The starting design was an antibody Fv set against a largely helical face of a putative hydrolase from Photorhabdus.

Target sequence: MYRWYLEAKIVQDADRLDALGAIGIARCIQVGMTFNSQLYSEIDPFCVDRIPDDKMYIVDHFYTKLFQLPETMLTEAGKNEASKRVLYMSGYLAQLNSEIQ

Starting design: VH: DVQLQESGPSLVKPSQTLSLTCSVTGDSITGDYWSWIRKFPGNRLEYMGYVQPGGTITYNPSLKSRISITRDTSKNQYYLDLNSVTTEDTATYYCANLVGNYWGQGTLVTVSA VL: DIVLTQSPATLSVTPGNSVSLSCRASQSVHNFLHWYQQKSHESPRLLIKFAKSLESGIPSRFSGSGSGTDFTLSINSVETEDFGMYFCQQQWGDPYTFGGGTKLEIK

Predicted starting complex, target first:
């Protein structure tokens, strides 16, 4: 019973980690392209003054879901790795901002 | 059980370069982000910069003309060099990982003539 | 730079009572807000990451809430080992910044 629970937690954390970090960014963009989502809002790319809409903008998905994933992890190791990957992703957005100015 | 330890001089003269080493055990420095943070008299904390796993470095813009962060992966160490110090650089210097769950003990560096 | 304003500067409390510490950001940091405790002669100790996530080994009497610009650290039934400095830190905007701190002391 406890072994079963631990195995399920590990599998769930591994699946969620694939949405984060460098691979997570790549997958987020791939999925968005499949649905013809725009990469980002030209008016407010980083959701400073608007509610995120991840159906319309790929970057908005970072805010609506991906940045919340560390707190959803079920293992300590998963939480630590998710935290590192999310900090990487915020750096990616900072770099994107410098490029689209 | 990751451990960090700062080492270097406790006294540096104005206009010289402050050089510190952070020794990391229990994890590879290529597997995490590693930072330098300092605490001034009066309890003000300042984030100085960090290095990514791939080696890219981000510096606090206020220090960019004077700061260098480097690493030696074979020694599992990373380094802080702060050039042209003044008495305003007197602080306790910490190394830490970026997430902030591992910190060194801190080392007080006094800049005085 | 994103400024984090912590209030109050000093908070006096009798052990057993509950307290709330405030951190306000000058612009949204989303959930990239962390809380640290620092006792005299010790390094900072991470308590809460990403506004609400309790760090491993931290007592459950600590909790975090908020998002965007307004954040709260709550301590239910303060214990004597809880006295010391508390800092918030943001990791959204460059440079990363800390708040000025709240000193929690015995009443």

Numbering runs sequentially along each chain, without an antibody numbering scheme. The light chain made most of the contacts, laying F32, F50 and W92 across a patch that included target Y63, F67, V86 and L87. The heavy chain sat alongside, at target S83, K84 and L87. All structures and binding effects here were predicted by computation, not measured in a laboratory. Each step modified the best design so far, the reference, and was compared with it.

The first step combined heavy-chain V99L with light-chain H30K/Q91D. V99 had packed against target S83 and K84, H30 against target Y63, and Q91 against target L87. The variant ranked far worse. It had no reliable pose, so no single substitution could be blamed.

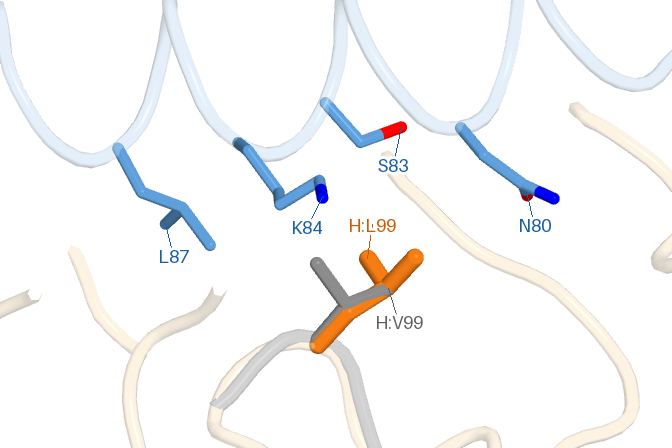
Heavy-chain V99L overlaid on the reference pose near target N80, S83, K84 and L87, with the old side chain gray, the new one orange and target residues blue. Only one of the repeated predictions is pictured each time, with dashes for its possible hydrogen bonds; the text goes by what most predictions agree on, which may be fewer bonds.

Next came light-chain F32R, in CDR-L1, where the ring had touched target F67, V86, L87 and S90. This was predicted to impair binding severely. No convincing pose emerged, probably because a charged side chain suited this greasy patch poorly.

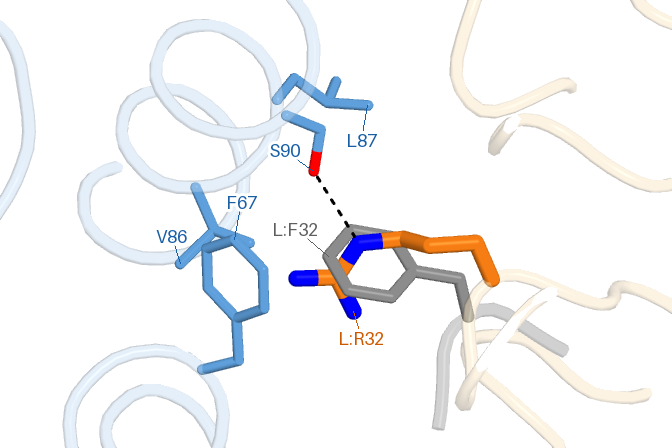
Light-chain F32R with target F67, V86, L87 and S90.

In light-chain H30K/E55Q/P95R, only H30 had a steady contact, with target Y63. The variant ranked better and became the reference. K30 kept that contact and hydrogen-bonded to the backbone of target F46 and C47, while Q55 and R95 made no lasting contact. Elsewhere, heavy-chain D32 gained a salt bridge to target K84 and light-chain G93 a backbone hydrogen bond to target S90, though light-chain S56 lost its bond to target E76. Lysine's reach plausibly helped, but it was not tested alone.

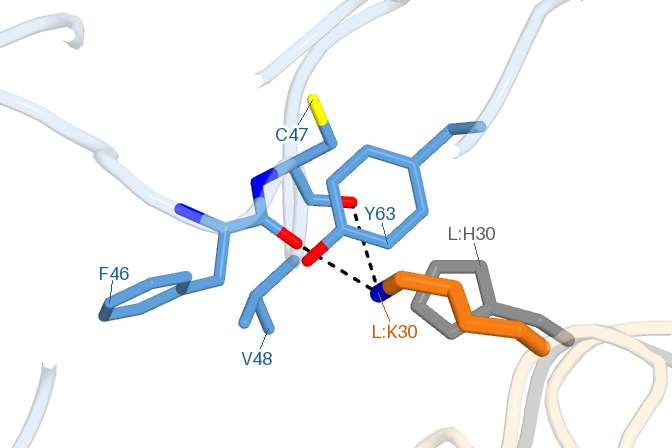
Light-chain H30K with target F46, C47, V48 and Y63.

Light-chain F32Y/F50L/Q91V changed three residues that met target L87, with F50 also covering target P70, S83 and V86. Predicted binding was greatly reduced. The pose was uncertain, suggesting that this cluster needed a particular shape as well as hydrophobicity.

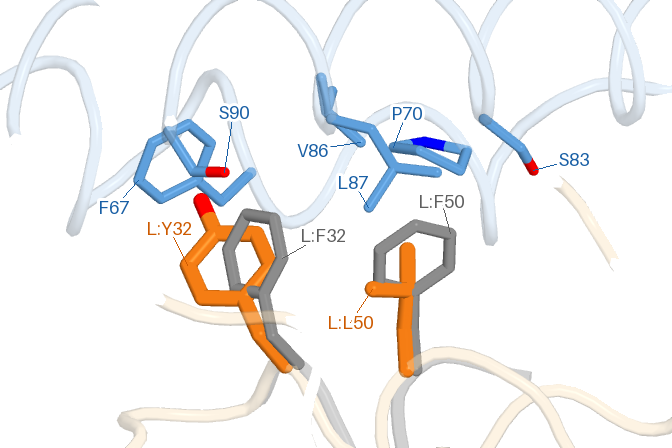
Light-chain F32Y/F50L overlaid on the reference pose near target F67, P70, V86 and L87.

Another step paired heavy-chain Y33H/L98A with light-chain W92F. Y33 had touched target K84, L98 target L87, and W92 target Y63, F67 and S90. Predicted binding was essentially unchanged, and the reference stayed. H33 shifted to target L87, A98 only grazed it, and F92 kept just target Y63. The salt bridge to target K84 disappeared, but new packing by light-chain K30 and D94 may have offset the losses.

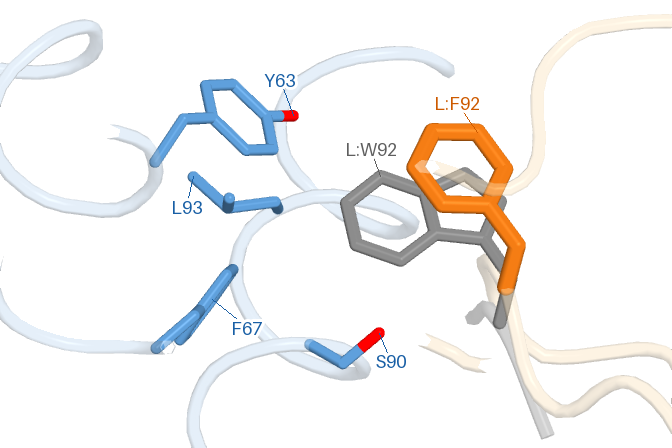
Light-chain W92F with target Y63, F67, S90 and L93.

Light-chain Q91D was then tried alone, at the CDR-L3 position resting on target L87. It underperformed badly in silico. No dependable pose was found; a carboxylate beside leucine would probably lose water without gaining a partner.

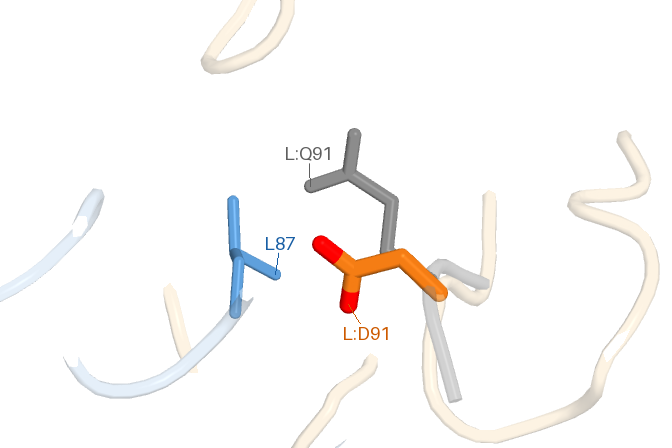
Light-chain Q91D overlaid on the reference pose beside target L87.

Heavy-chain G31S followed, with light-chain Q55E/Q91N. The G31 backbone had bonded to target K84, Q55 had no steady partner, and Q91 lay against target L87. This ranked far worse. S31 and N91 preserved those contacts and E55 made none, but light-chain F50 lost target L87 and light-chain G93 lost its bond to target S90. Shortening residue 91 may have unsettled its neighbors, although the cause was not isolated.

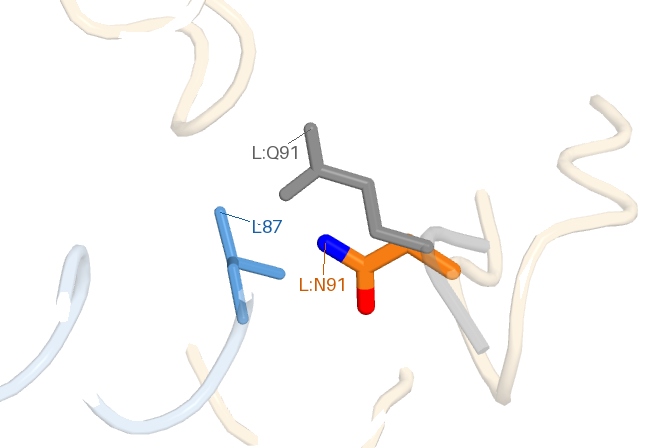
Light-chain Q91N beside target L87.

Heavy-chain Y33F/V99A and light-chain F32W came together. Y33 and V99 had packed against target K84, V99 also against target S83, and F32 against the hydrophobic patch. The set was predicted to impair binding greatly. It gave no trustworthy pose; tryptophan may have been too bulky, though the heavy-chain substitutions could also have contributed.

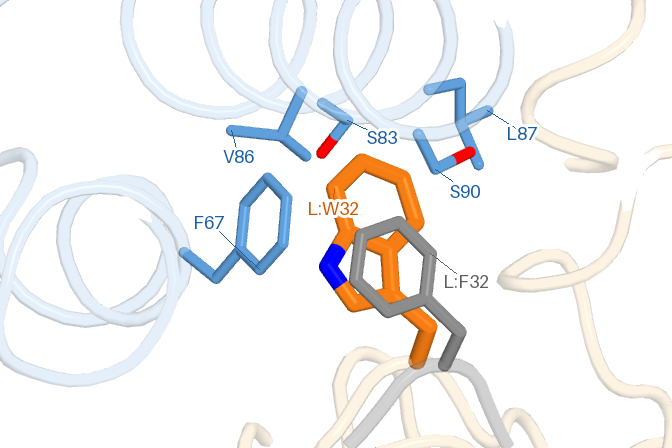
Light-chain F32W overlaid on the reference pose near target F67, V86, L87 and S90.

Heavy-chain V99L was tested by itself, at the CDR-H3 contact with target S83 and K84. It ranked about the same and was not kept. Leucine also reached target N80, while light-chain F50 and S56 lost packing on target P70 and E76, respectively. The extra carbon seemed merely tolerated.

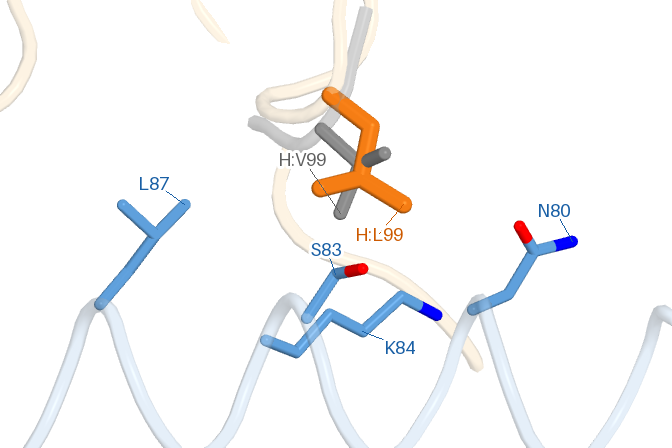
Heavy-chain V99L with target N80, S83, K84 and L87.

Light-chain F50K replaced the CDR-L2 ring lying over target P70, S83, V86 and L87. Predicted binding fell sharply. The variant had no well-defined pose, presumably because a flexible, charged side chain could not cover that surface as the ring had.

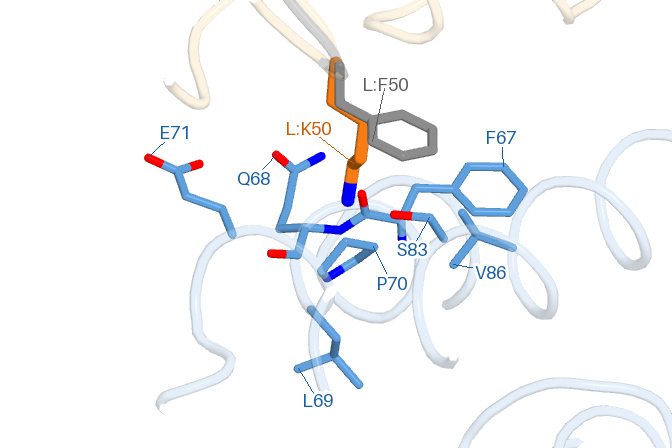
Light-chain F50K overlaid on the reference pose near target P70, E71, S83 and V86.

Light-chain G93L added a side chain where only the backbone had engaged target S90. It outperformed the reference in silico and replaced it. Leucine kept the hydrogen bond and packed against target L93 and A94, likely covering unused hydrophobic surface. Light-chain W92 and D94 also gained packing there, and light-chain N31 bonded to target Q68.

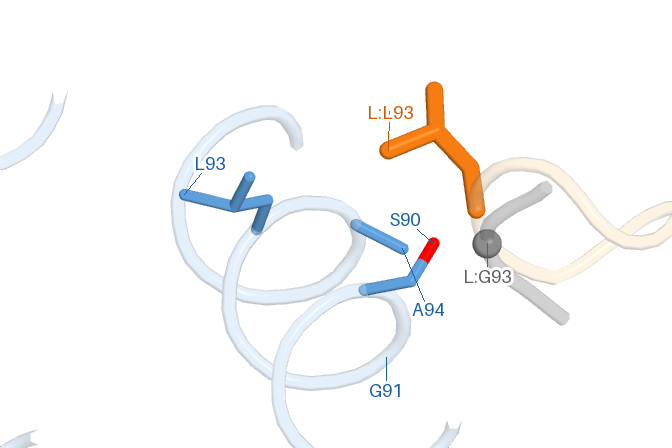
Light-chain G93L with target S90, G91, L93 and A94.

Heavy-chain G31Q was then combined with light-chain N31G/L93N. G31 had bonded to target K84, N31 to target Q68 and the F67 backbone, and the leucine had engaged target S90, L93 and A94. The result ranked far worse. Heavy-chain Q31 kept its backbone bond, but light-chain G31 made no steady contact and N93 only brushed target S90 and A94. Both light-chain losses plausibly mattered.

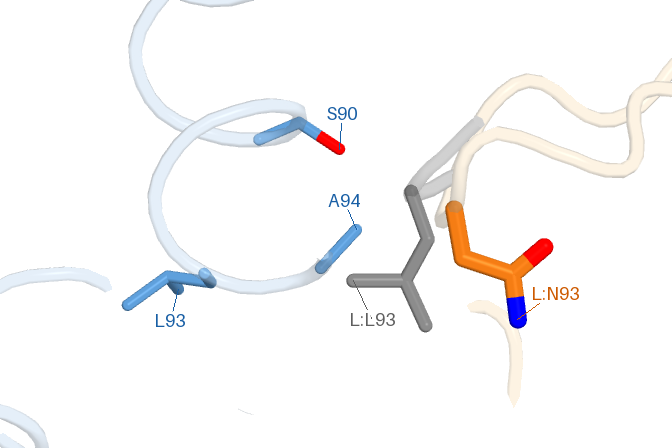
Light-chain L93N with target S90, L93 and A94.

Heavy-chain V99L returned, alongside light-chain N31R/L93M. V99 had touched target S83, N31 target F67 and Q68, and the leucine target S90, L93 and A94. Predicted binding was improved, making this the reference. L99 spanned target N80, S83 and K84. R31 packed against target Q68 and formed a salt bridge with target E71, while M93 kept leucine's contacts and added target F46. Since V99L had been neutral earlier, the light-chain pair probably supplied the gain.

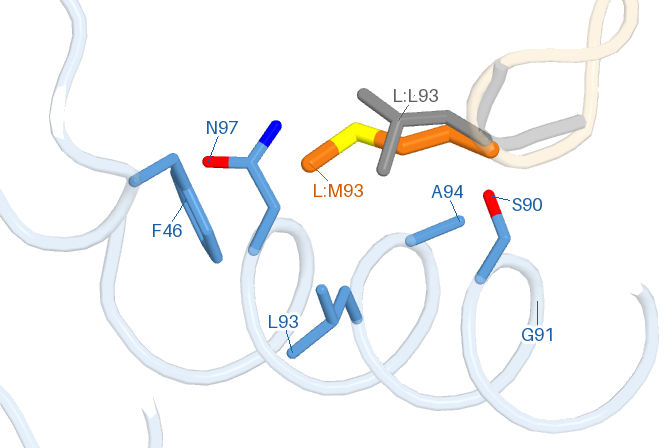
Light-chain L93M with target F46, S90, L93, A94 and N97.

Light-chain R31Y exchanged the arginine at target Q68 and E71 for an aromatic residue. It ranked worse. Tyrosine scarcely reached target Q68 and could not form the salt bridge, suggesting that arginine's charge and length were useful.

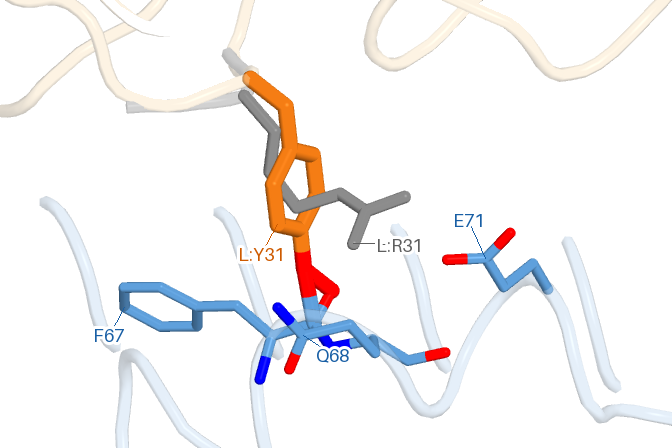
Light-chain R31Y with target F67, Q68 and E71.

The next step joined heavy-chain L99P with light-chain R31N/M93G. L99 had touched target N80, S83 and K84, R31 target Q68 and E71, and M93 target F46, S90, L93 and A94. The combination underperformed heavily in silico. Proline made only glancing contacts, and N31 and G93 were left with hydrogen bonds to the target F67 backbone and S90, respectively. Lost packing and the loss of salt bridges to target E71 likely outweighed a few gains elsewhere.

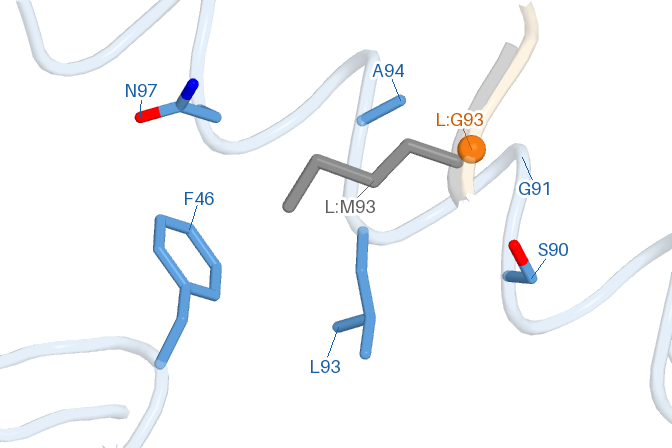
Light-chain M93G with target F46, S90, L93 and A94.

Heavy-chain Y33R accompanied light-chain F32M/F50N, replacing the ring on target K84 and both rings on target V86 and L87. Predicted binding was much reduced. No pose could be trusted, which fitted a need for aromatic packing without showing which ring mattered most.

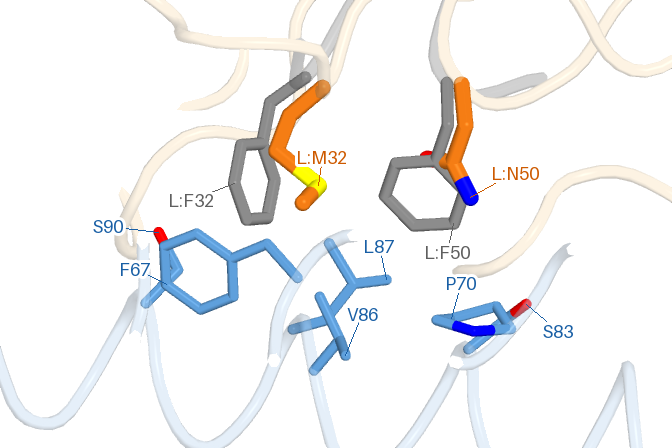
Light-chain F32M/F50N overlaid on the reference pose near target F67, S83, V86 and L87.

Light-chain K30N/F32L/F50V altered the same two phenylalanines and the lysine bonded to the backbone of target F46 and C47. It ranked far worse. N30 retained only target Y63, L32 only target F67, and V50 just skimmed target F67 and E71. The smaller side chains apparently could not span the surface.

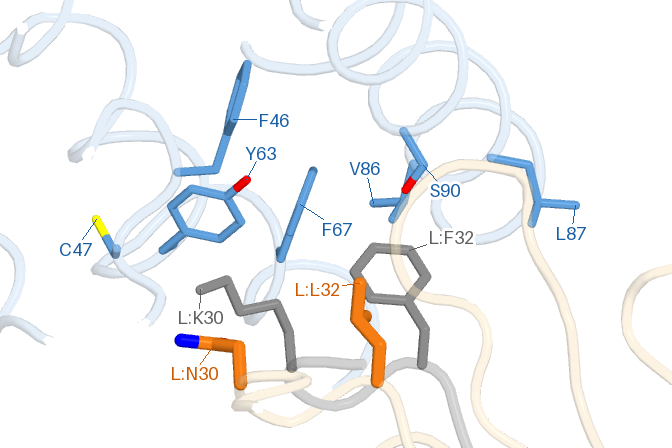
Light-chain K30N/F32L with target F46, C47, Y63, F67 and L87.

Heavy-chain Y33L/L98Q was paired with light-chain D94G; the old residues had packed against target K84, L87 and A94, respectively. This was predicted to impair binding. Q98 still met target L87, but L33 had no stable contact and G94 only grazed target S90. Thinner packing was a plausible cause.

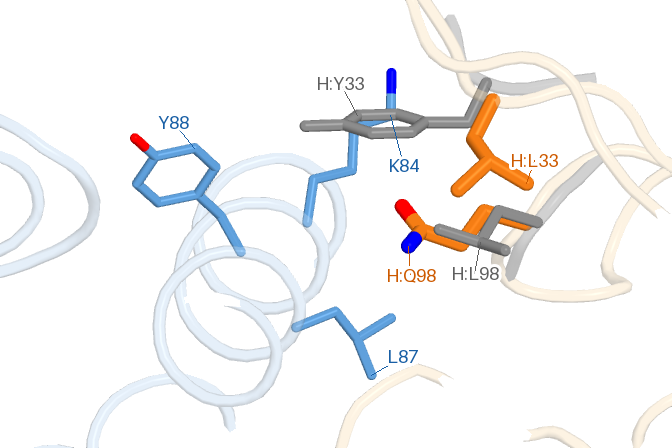
Heavy-chain Y33L/L98Q with target K84, L87 and Y88.

The best design overall came from the thirteenth step, carrying heavy-chain V99L and light-chain H30K/N31R/E55Q/G93M/P95R. It ranked far better than the start, with a confidently predicted interface.

Final design: VH: DVQLQESGPSLVKPSQTLSLTCSVTGDSITGDYWSWIRKFPGNRLEYMGYVQPGGTITYNPSLKSRISITRDTSKNQYYLDLNSVTTEDTATYYCANLLGNYWGQGTLVTVSA VL: DIVLTQSPATLSVTPGNSVSLSCRASQSVKRFLHWYQQKSHESPRLLIKFAKSLQSGIPSRFSGSGSGTDFTLSINSVETEDFGMYFCQQQWMDRYTFGGGTKLEIK

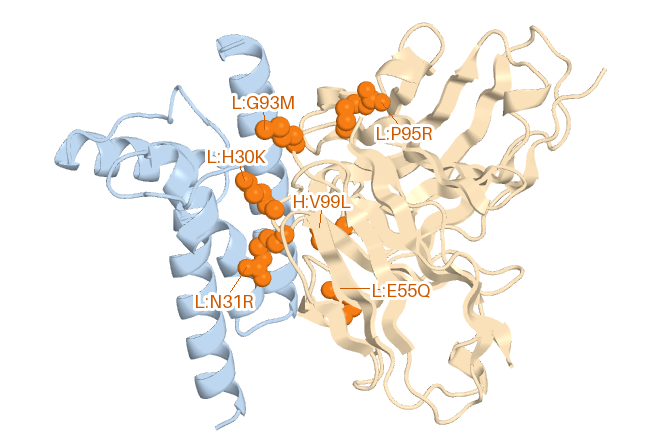
The final complex, with the target pale blue, the binder pale orange and side chains that differ from the start as orange spheres.

So what did this target want? The predictions favored phenylalanines at light-chain 32 and 50 and glutamine at light-chain 91, together covering target F67, V86 and L87. Every variant that changed one of these ranked far worse, although only the charged replacements were tested alone. At light-chain 93, they favored leucine or methionine against target L93 and A94, with the backbone bonded to target S90.

Around that center, they favored long, positive side chains: light-chain K30 toward the backbone of target F46 and C47, and light-chain R31 beside K52 at target E71. Heavy-chain D32 and Y33 engaged target K84, while heavy-chain 99 accepted valine or leucine. The predictions argued against putting charge into the hydrophobic center, resizing its rings, or shortening the side chains that reached its rim.